Tuning a minibinder against the LexA repressor

The starting design was a 66-residue minibinder whose two helices lay against the LexA repressor from Actinomycetota. All structures and binding outcomes described here were computed predictions, not measurements.

Target sequence: MAKKEGLTEKQSAFLKEIYRFISEKKYPPSIRELASISGFSSPRGASDHLNMLARKGYVQRNPSPRSLRLTEKAFWYLKVPNPFSDDNVMYLPLLGRIAAGKPVFAEENISEYVPVSKHIMGRAEGQFILKVRGDSMSGDHIVDGDMLIVKIQDTAENGDIIAALLNDEAVVKRFYRRSDGTVELISSNPLYEPIVVKDAIKIQGKVIAIYRSIY

Starting binder sequence: SEEARRRAEEARQELVKVEAKLEAAKEAAEDDDLSPEQRRRVRNTIYGVRYVQRYLKSLIERLEAQ

Helix 2 supplied most of the interface. Binder Y47 lay against target Y91, while binder Y51, V52 and Y55 covered a largely nonpolar patch made of target L92, P93, F105 and I152. On helix 1, binder E10 and E14 met the target loop around P103. Binder D32, between the helices, formed a salt bridge with K73 on a target helix that also carried E72 and W76.

Round 1 tested D32E/V49A, and the predicted verdict was beneficial. Binder residue 32 lost its salt bridge to target K73 and only grazed G6 and Y77, while the smaller residue 49 loosened its contact with target Y113. Binder K17 and K21, however, settled against target E107 and Y113. Trimming the valine may have let helix 1 approach, though neither mutation was tested alone. Both were carried forward.

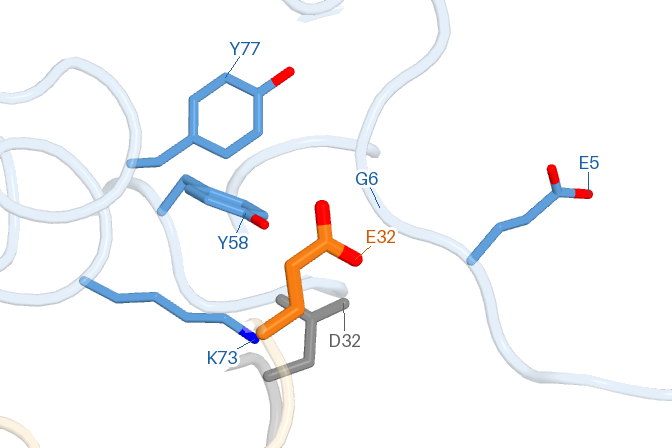
Close-up of D32E, with the old side chain in gray, the new one in orange, and target residues including G6, K73 and Y77 in blue. These views use one predicted model apiece and draw its polar contacts as dashes; the description keeps to bonds found in a majority of the models.

In round 2, G48A/R62A sharply decreased predicted affinity relative to the best design so far. The variant could not be placed reliably on the target. Binder G48 had sat at the edge of contact with target Y91 and Y113, and R62 by then only brushed target E125. A glycine facing two rings may leave no room for even a methyl group, but the lost positive charge could also have contributed. The pair was dropped.

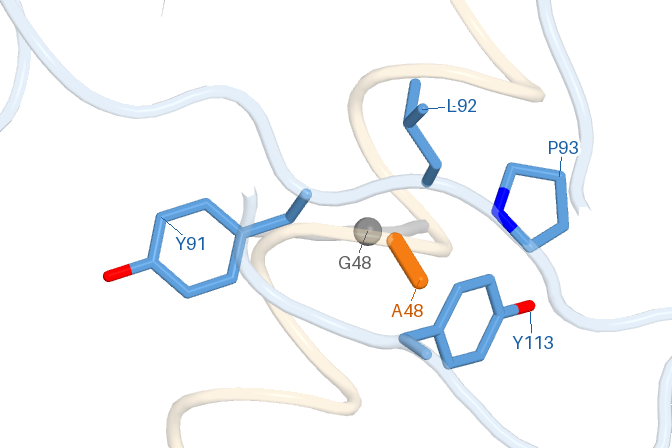
G48A near target Y91, P93 and Y113, with the variant laid onto the earlier design's pose.

What R50Q did in round 3 was leave predicted binding about as it was. Neither arginine nor glutamine held a consistent target contact, so the charge seemed dispensable here. The pose shifted and binder K21 gained a salt bridge with target E107, without net benefit. R50 stayed.

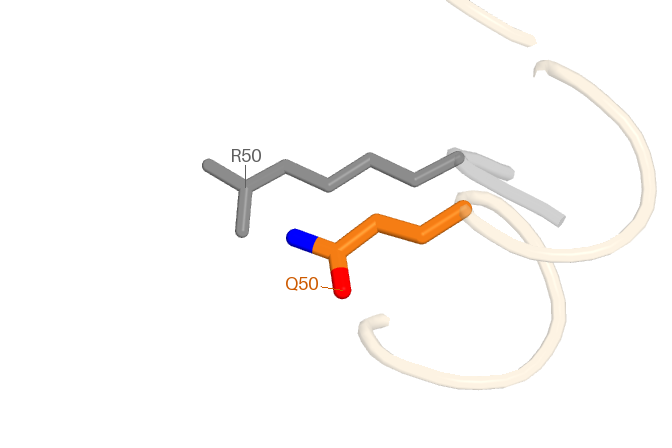
Close-up of R50Q, with no target residue near enough to be drawn.

Round 4 brought Y51T, and modelled affinity worsened. The binder's tyrosine had spread across target M90, L92, P93 and F105 and hydrogen-bonded to the backbone of G126 and Q127. Threonine instead touched target A124 and bonded to the backbone of Y91, and binder R54 picked up a salt bridge with target E125. These apparently could not replace a large ring that covered nonpolar surface while reaching backbone with its hydroxyl. Y51 was retained.

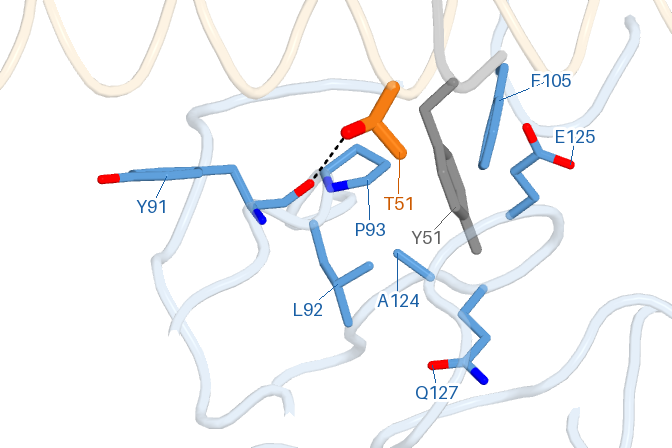
Y51T among target Y91, L92, P93, F105, A124 and Q127.

The binder carrying Y47W, in round 5, roughly matched the best design so far in predicted binding. Tryptophan rested against target Y91 just as tyrosine had, suggesting that either aromatic would serve and that the extra bulk bought nothing. It was not adopted.

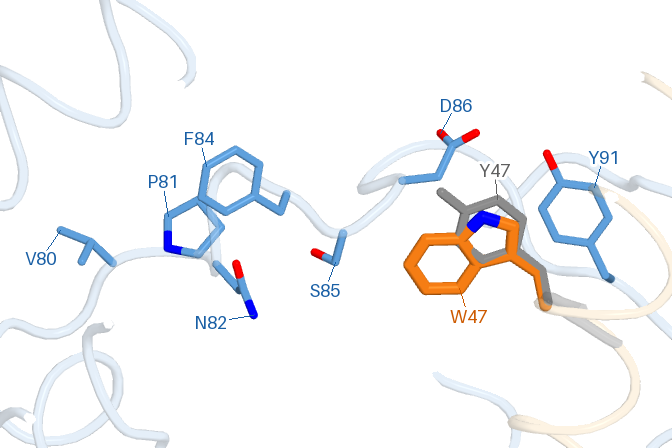
Y47W beside target N82, S85 and Y91.

Round 6 tested E14Y/R54Y, and the computed verdict was strongly detrimental. Binder E14 had contacted target P103 and A106 and hydrogen-bonded to the backbone of E107. Tyrosine kept only the P103 contact, and binder K17 also came away from target E107. At binder position 54, a marginal contact with target E125 disappeared. Losing a carboxylate well placed to accept a backbone hydrogen bond seemed the likelier cause, although the pairing left that unproven. Both mutations were discarded.

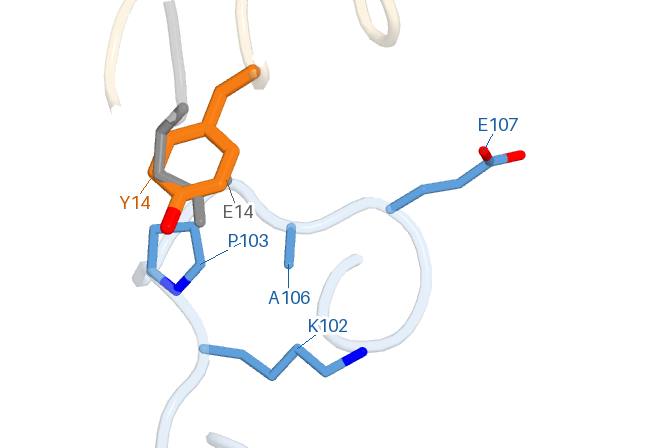
E14Y beside target K102, P103, A106 and E107.

In round 7, E10Q/K26I increased the binder's predicted affinity. Q10 kept the glutamate's contact with target P103 and added a hydrogen bond to the backbone of G101, plausibly because an amide can donate where a carboxylate cannot. Binder K26 had made no lasting contact, whereas isoleucine nestled against target K73 and W76, a reasonable setting for a nonpolar side chain. Binder Y47 also gained a hydrogen bond to target N82, while binder I46 left W76. Either mutation could have been responsible, and both joined the best design so far.

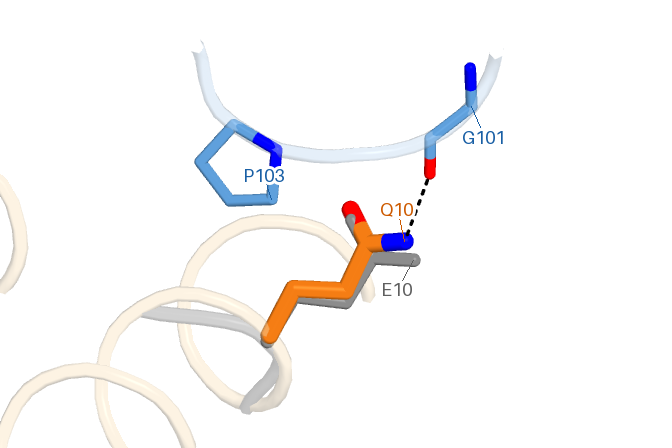
E10Q beside target G101 and P103, with the old binder laid onto the new pose.

In round 8, E23D essentially left predicted binding where it stood. The glutamate had skimmed target W76, while aspartate formed a salt bridge with target K79. Binder A29 and R43 gained contacts with target W76, and R43 paired with E72. In exchange, binder L22 lost target W76, I26 lost K73, and Y47 lost its bond to N82. Gains and losses apparently cancelled, and E23 stayed.

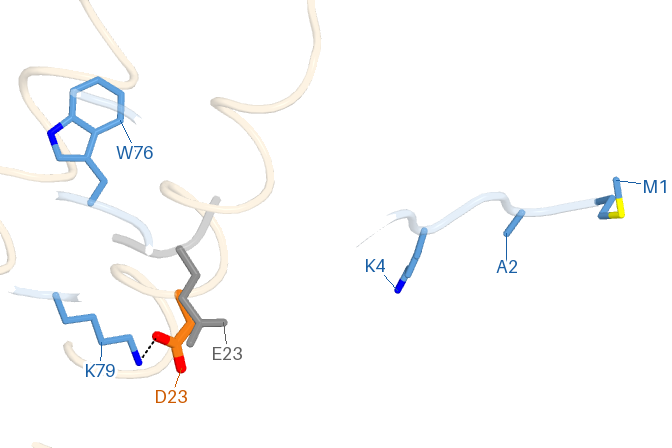
E23D near target K4, W76 and K79.

Round 9 introduced K21R/Q53A, and modelled affinity was maintained. Binder K21 had lain against target E107 and Y113; arginine formed a salt bridge with E107 but gave up Y113, perhaps an even trade. Alanine at binder position 53 removed only a glancing contact with target W76. Neither was kept.

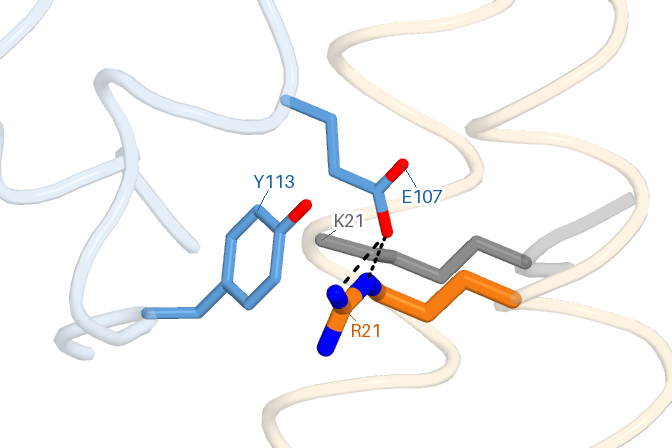
K21R beside target E107 and Y113.

Carrying L22Q/E23Q, the round 10 binder was predicted to bind about as well as the best design so far. Both positions lost touch with target W76 and the pose shifted, separating binder I26 from target K73 and Y47 from N82. Meanwhile binder V18 and K21 engaged target E107, and binder N44 bonded to the backbone of target Y113. Reseating may have compensated for the lost leucine contact. The pair was set aside.

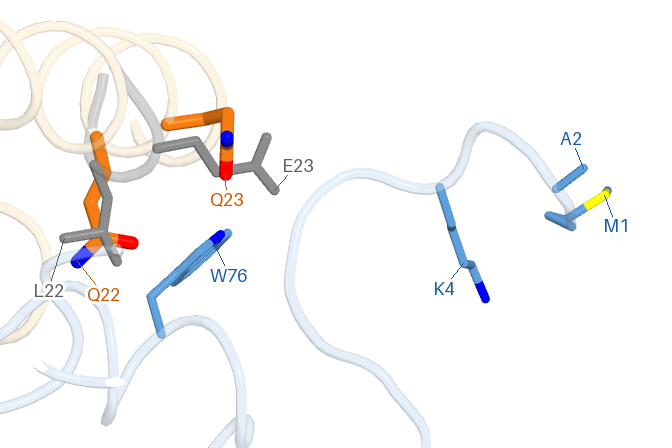
L22Q and E23Q near target K4 and W76.

Round 11 tested S58D, and the predicted verdict was inconsequential. Neither side chain engaged the target consistently, so the added charge presumably had little to attract or repel. Binder E23 moved against target W76 with no evident benefit, and S58 remained.

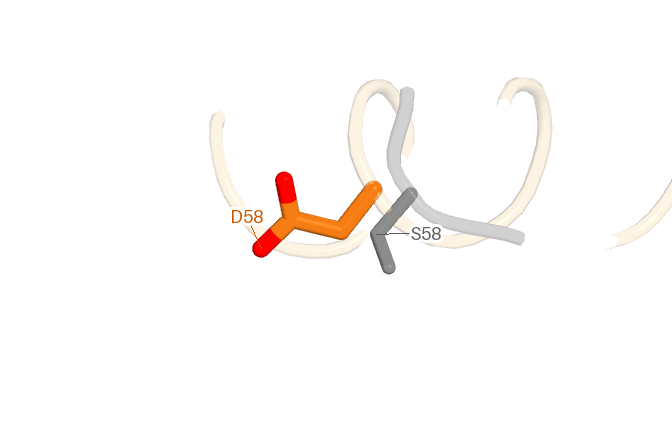
Close-up of S58D, where no target residue lies close enough to appear.

In round 12, L56G raised the binder's computed affinity. Leucine and glycine alike made only marginal contact with target F105, but that ring gained a contact with binder E14 and lost one with Y51. Removing bulk may have let it settle differently between the helices. The contacts did not really explain the gain, and glycine usually destabilizes a helix. The mutation was carried forward.

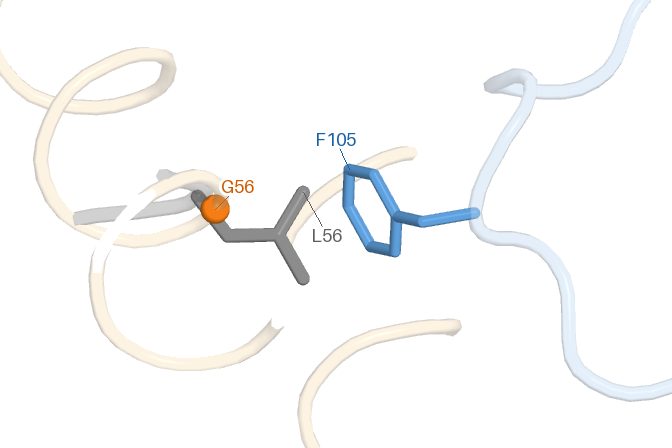
L56G next to target F105.

What E27P/Y55F did in round 13 was reduce predicted binding. Phenylalanine preserved the tyrosine's contacts with target F105, G126 and I152. Proline removed a faint contact with target K73, and binder E30 came against target T71. Since proline lacks the backbone NH that a helix needs, distortion of helix 1 was a plausible cause, though the missing hydroxyl could not be excluded. Both were rejected.

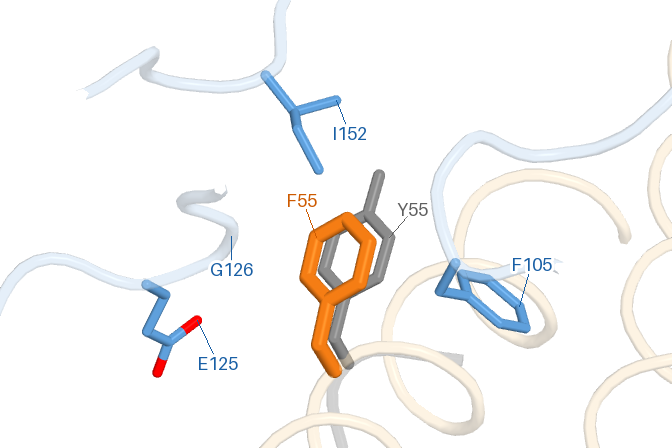
Y55F among target F105, E125, G126 and I152.

Round 14 brought E32D/R43H, and modelled affinity held roughly steady. Either acid at binder position 32 only brushed target Q60. Histidine at position 43 turned the arginine's slight contact with target Y91 into a closer one with a hydrogen bond, to no net effect. The reversal at 32 hinted that V49A had mattered more in round 1, though the background had since changed. Neither mutation was adopted.

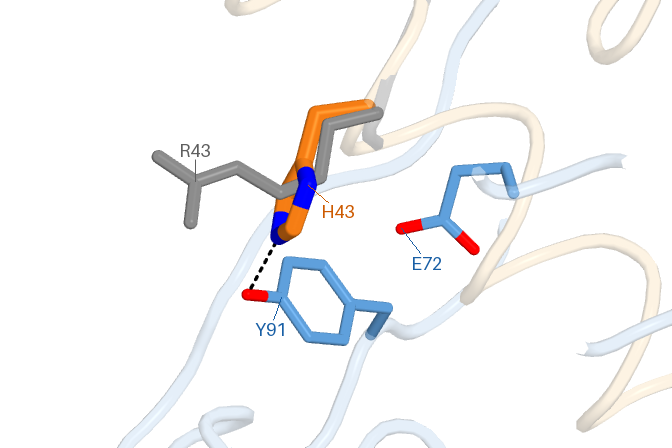
R43H near target E72 and Y91.

The binder carrying L22F/V52N, in round 15, fell far short of the best design so far in predicted binding. Phenylalanine kept the leucine's contact with target W76. Binder V52 had fitted against target P93 and F105, whereas asparagine abandoned both and hydrogen-bonded to Y113. Binder A11 and V18 met target F105 and R43 bonded to Y91, but binder K17 lost target E107 and Y47 lost N82. A polar amide in a nonpolar site was the likelier culprit, and the pair was dropped.

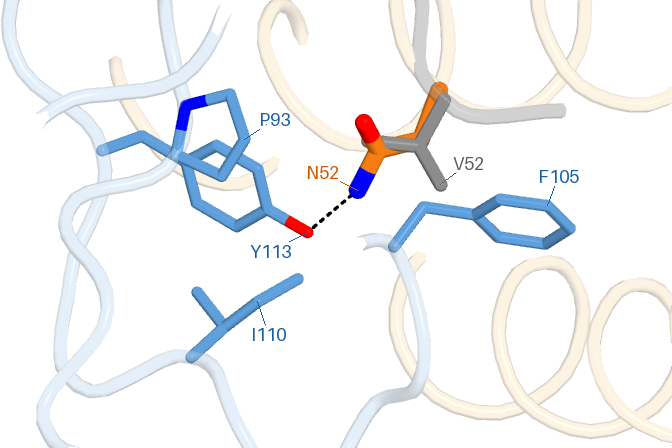
V52N among target P93, F105, I110 and Y113.

Round 16 tested K21Q/V52M, and the computed verdict was severely detrimental. No dependable binding arrangement emerged. Binder K21 had been only loosely touching target I110 and Y113, so suspicion fell on replacing V52 against target P93 and F105. Methionine is nonpolar but longer and unbranched, suggesting that shape mattered as well as polarity, although neither mutation at 52 was tested alone. Both changes were discarded.

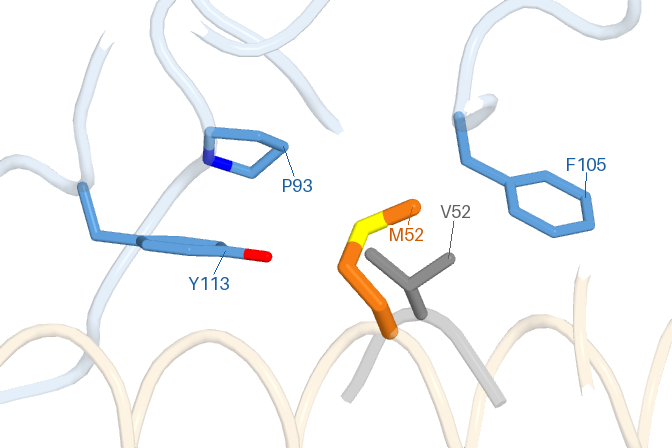
V52M beside target P93, F105 and Y113.

The best design overall was the one from round 12, carrying E10Q/K26I/D32E/V49A/L56G. It was predicted to bind far better than the start, with a confidently modelled interface.

Final binder sequence: SEEARRRAEQARQELVKVEAKLEAAIEAAEDEDLSPEQRRRVRNTIYGARYVQRYGKSLIERLEAQ

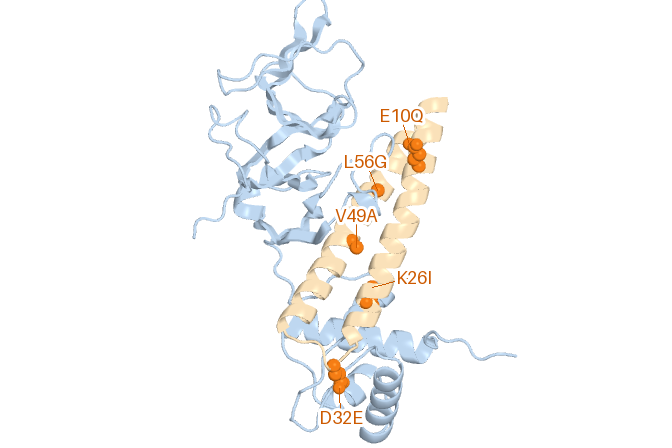
The final complex, with the target in pale blue, the binder in pale orange, and side chains that differ from the start as orange spheres.

For this target, the predictions favored a nonpolar core on binder helix 2: tyrosine at 51 to cover target M90, L92 and P93 and bond to the backbone of Q127, a compact valine at 52 against P93 and F105, and an aromatic at 55 against F105 and I152. Either tyrosine or tryptophan at binder position 47 suited target Y91. Small residues were favored at binder positions 48, 49 and 56, though only the glycine at 56 was tested alone. On helix 1, the favored design used Q10 and E14 to hydrogen-bond to the target backbone at G101 and E107, and I26 to meet target K73 and W76.

The predictions argued against shrinking Y51 and, less certainly because the mutations came in pairs, against a polar or longer residue at 52, replacing E14 with an aromatic, enlarging G48, or putting proline in helix 1. New salt bridges at the rim brought no predicted gain. What the models favored was close nonpolar fit, held in place by hydrogen bonds to the target's backbone.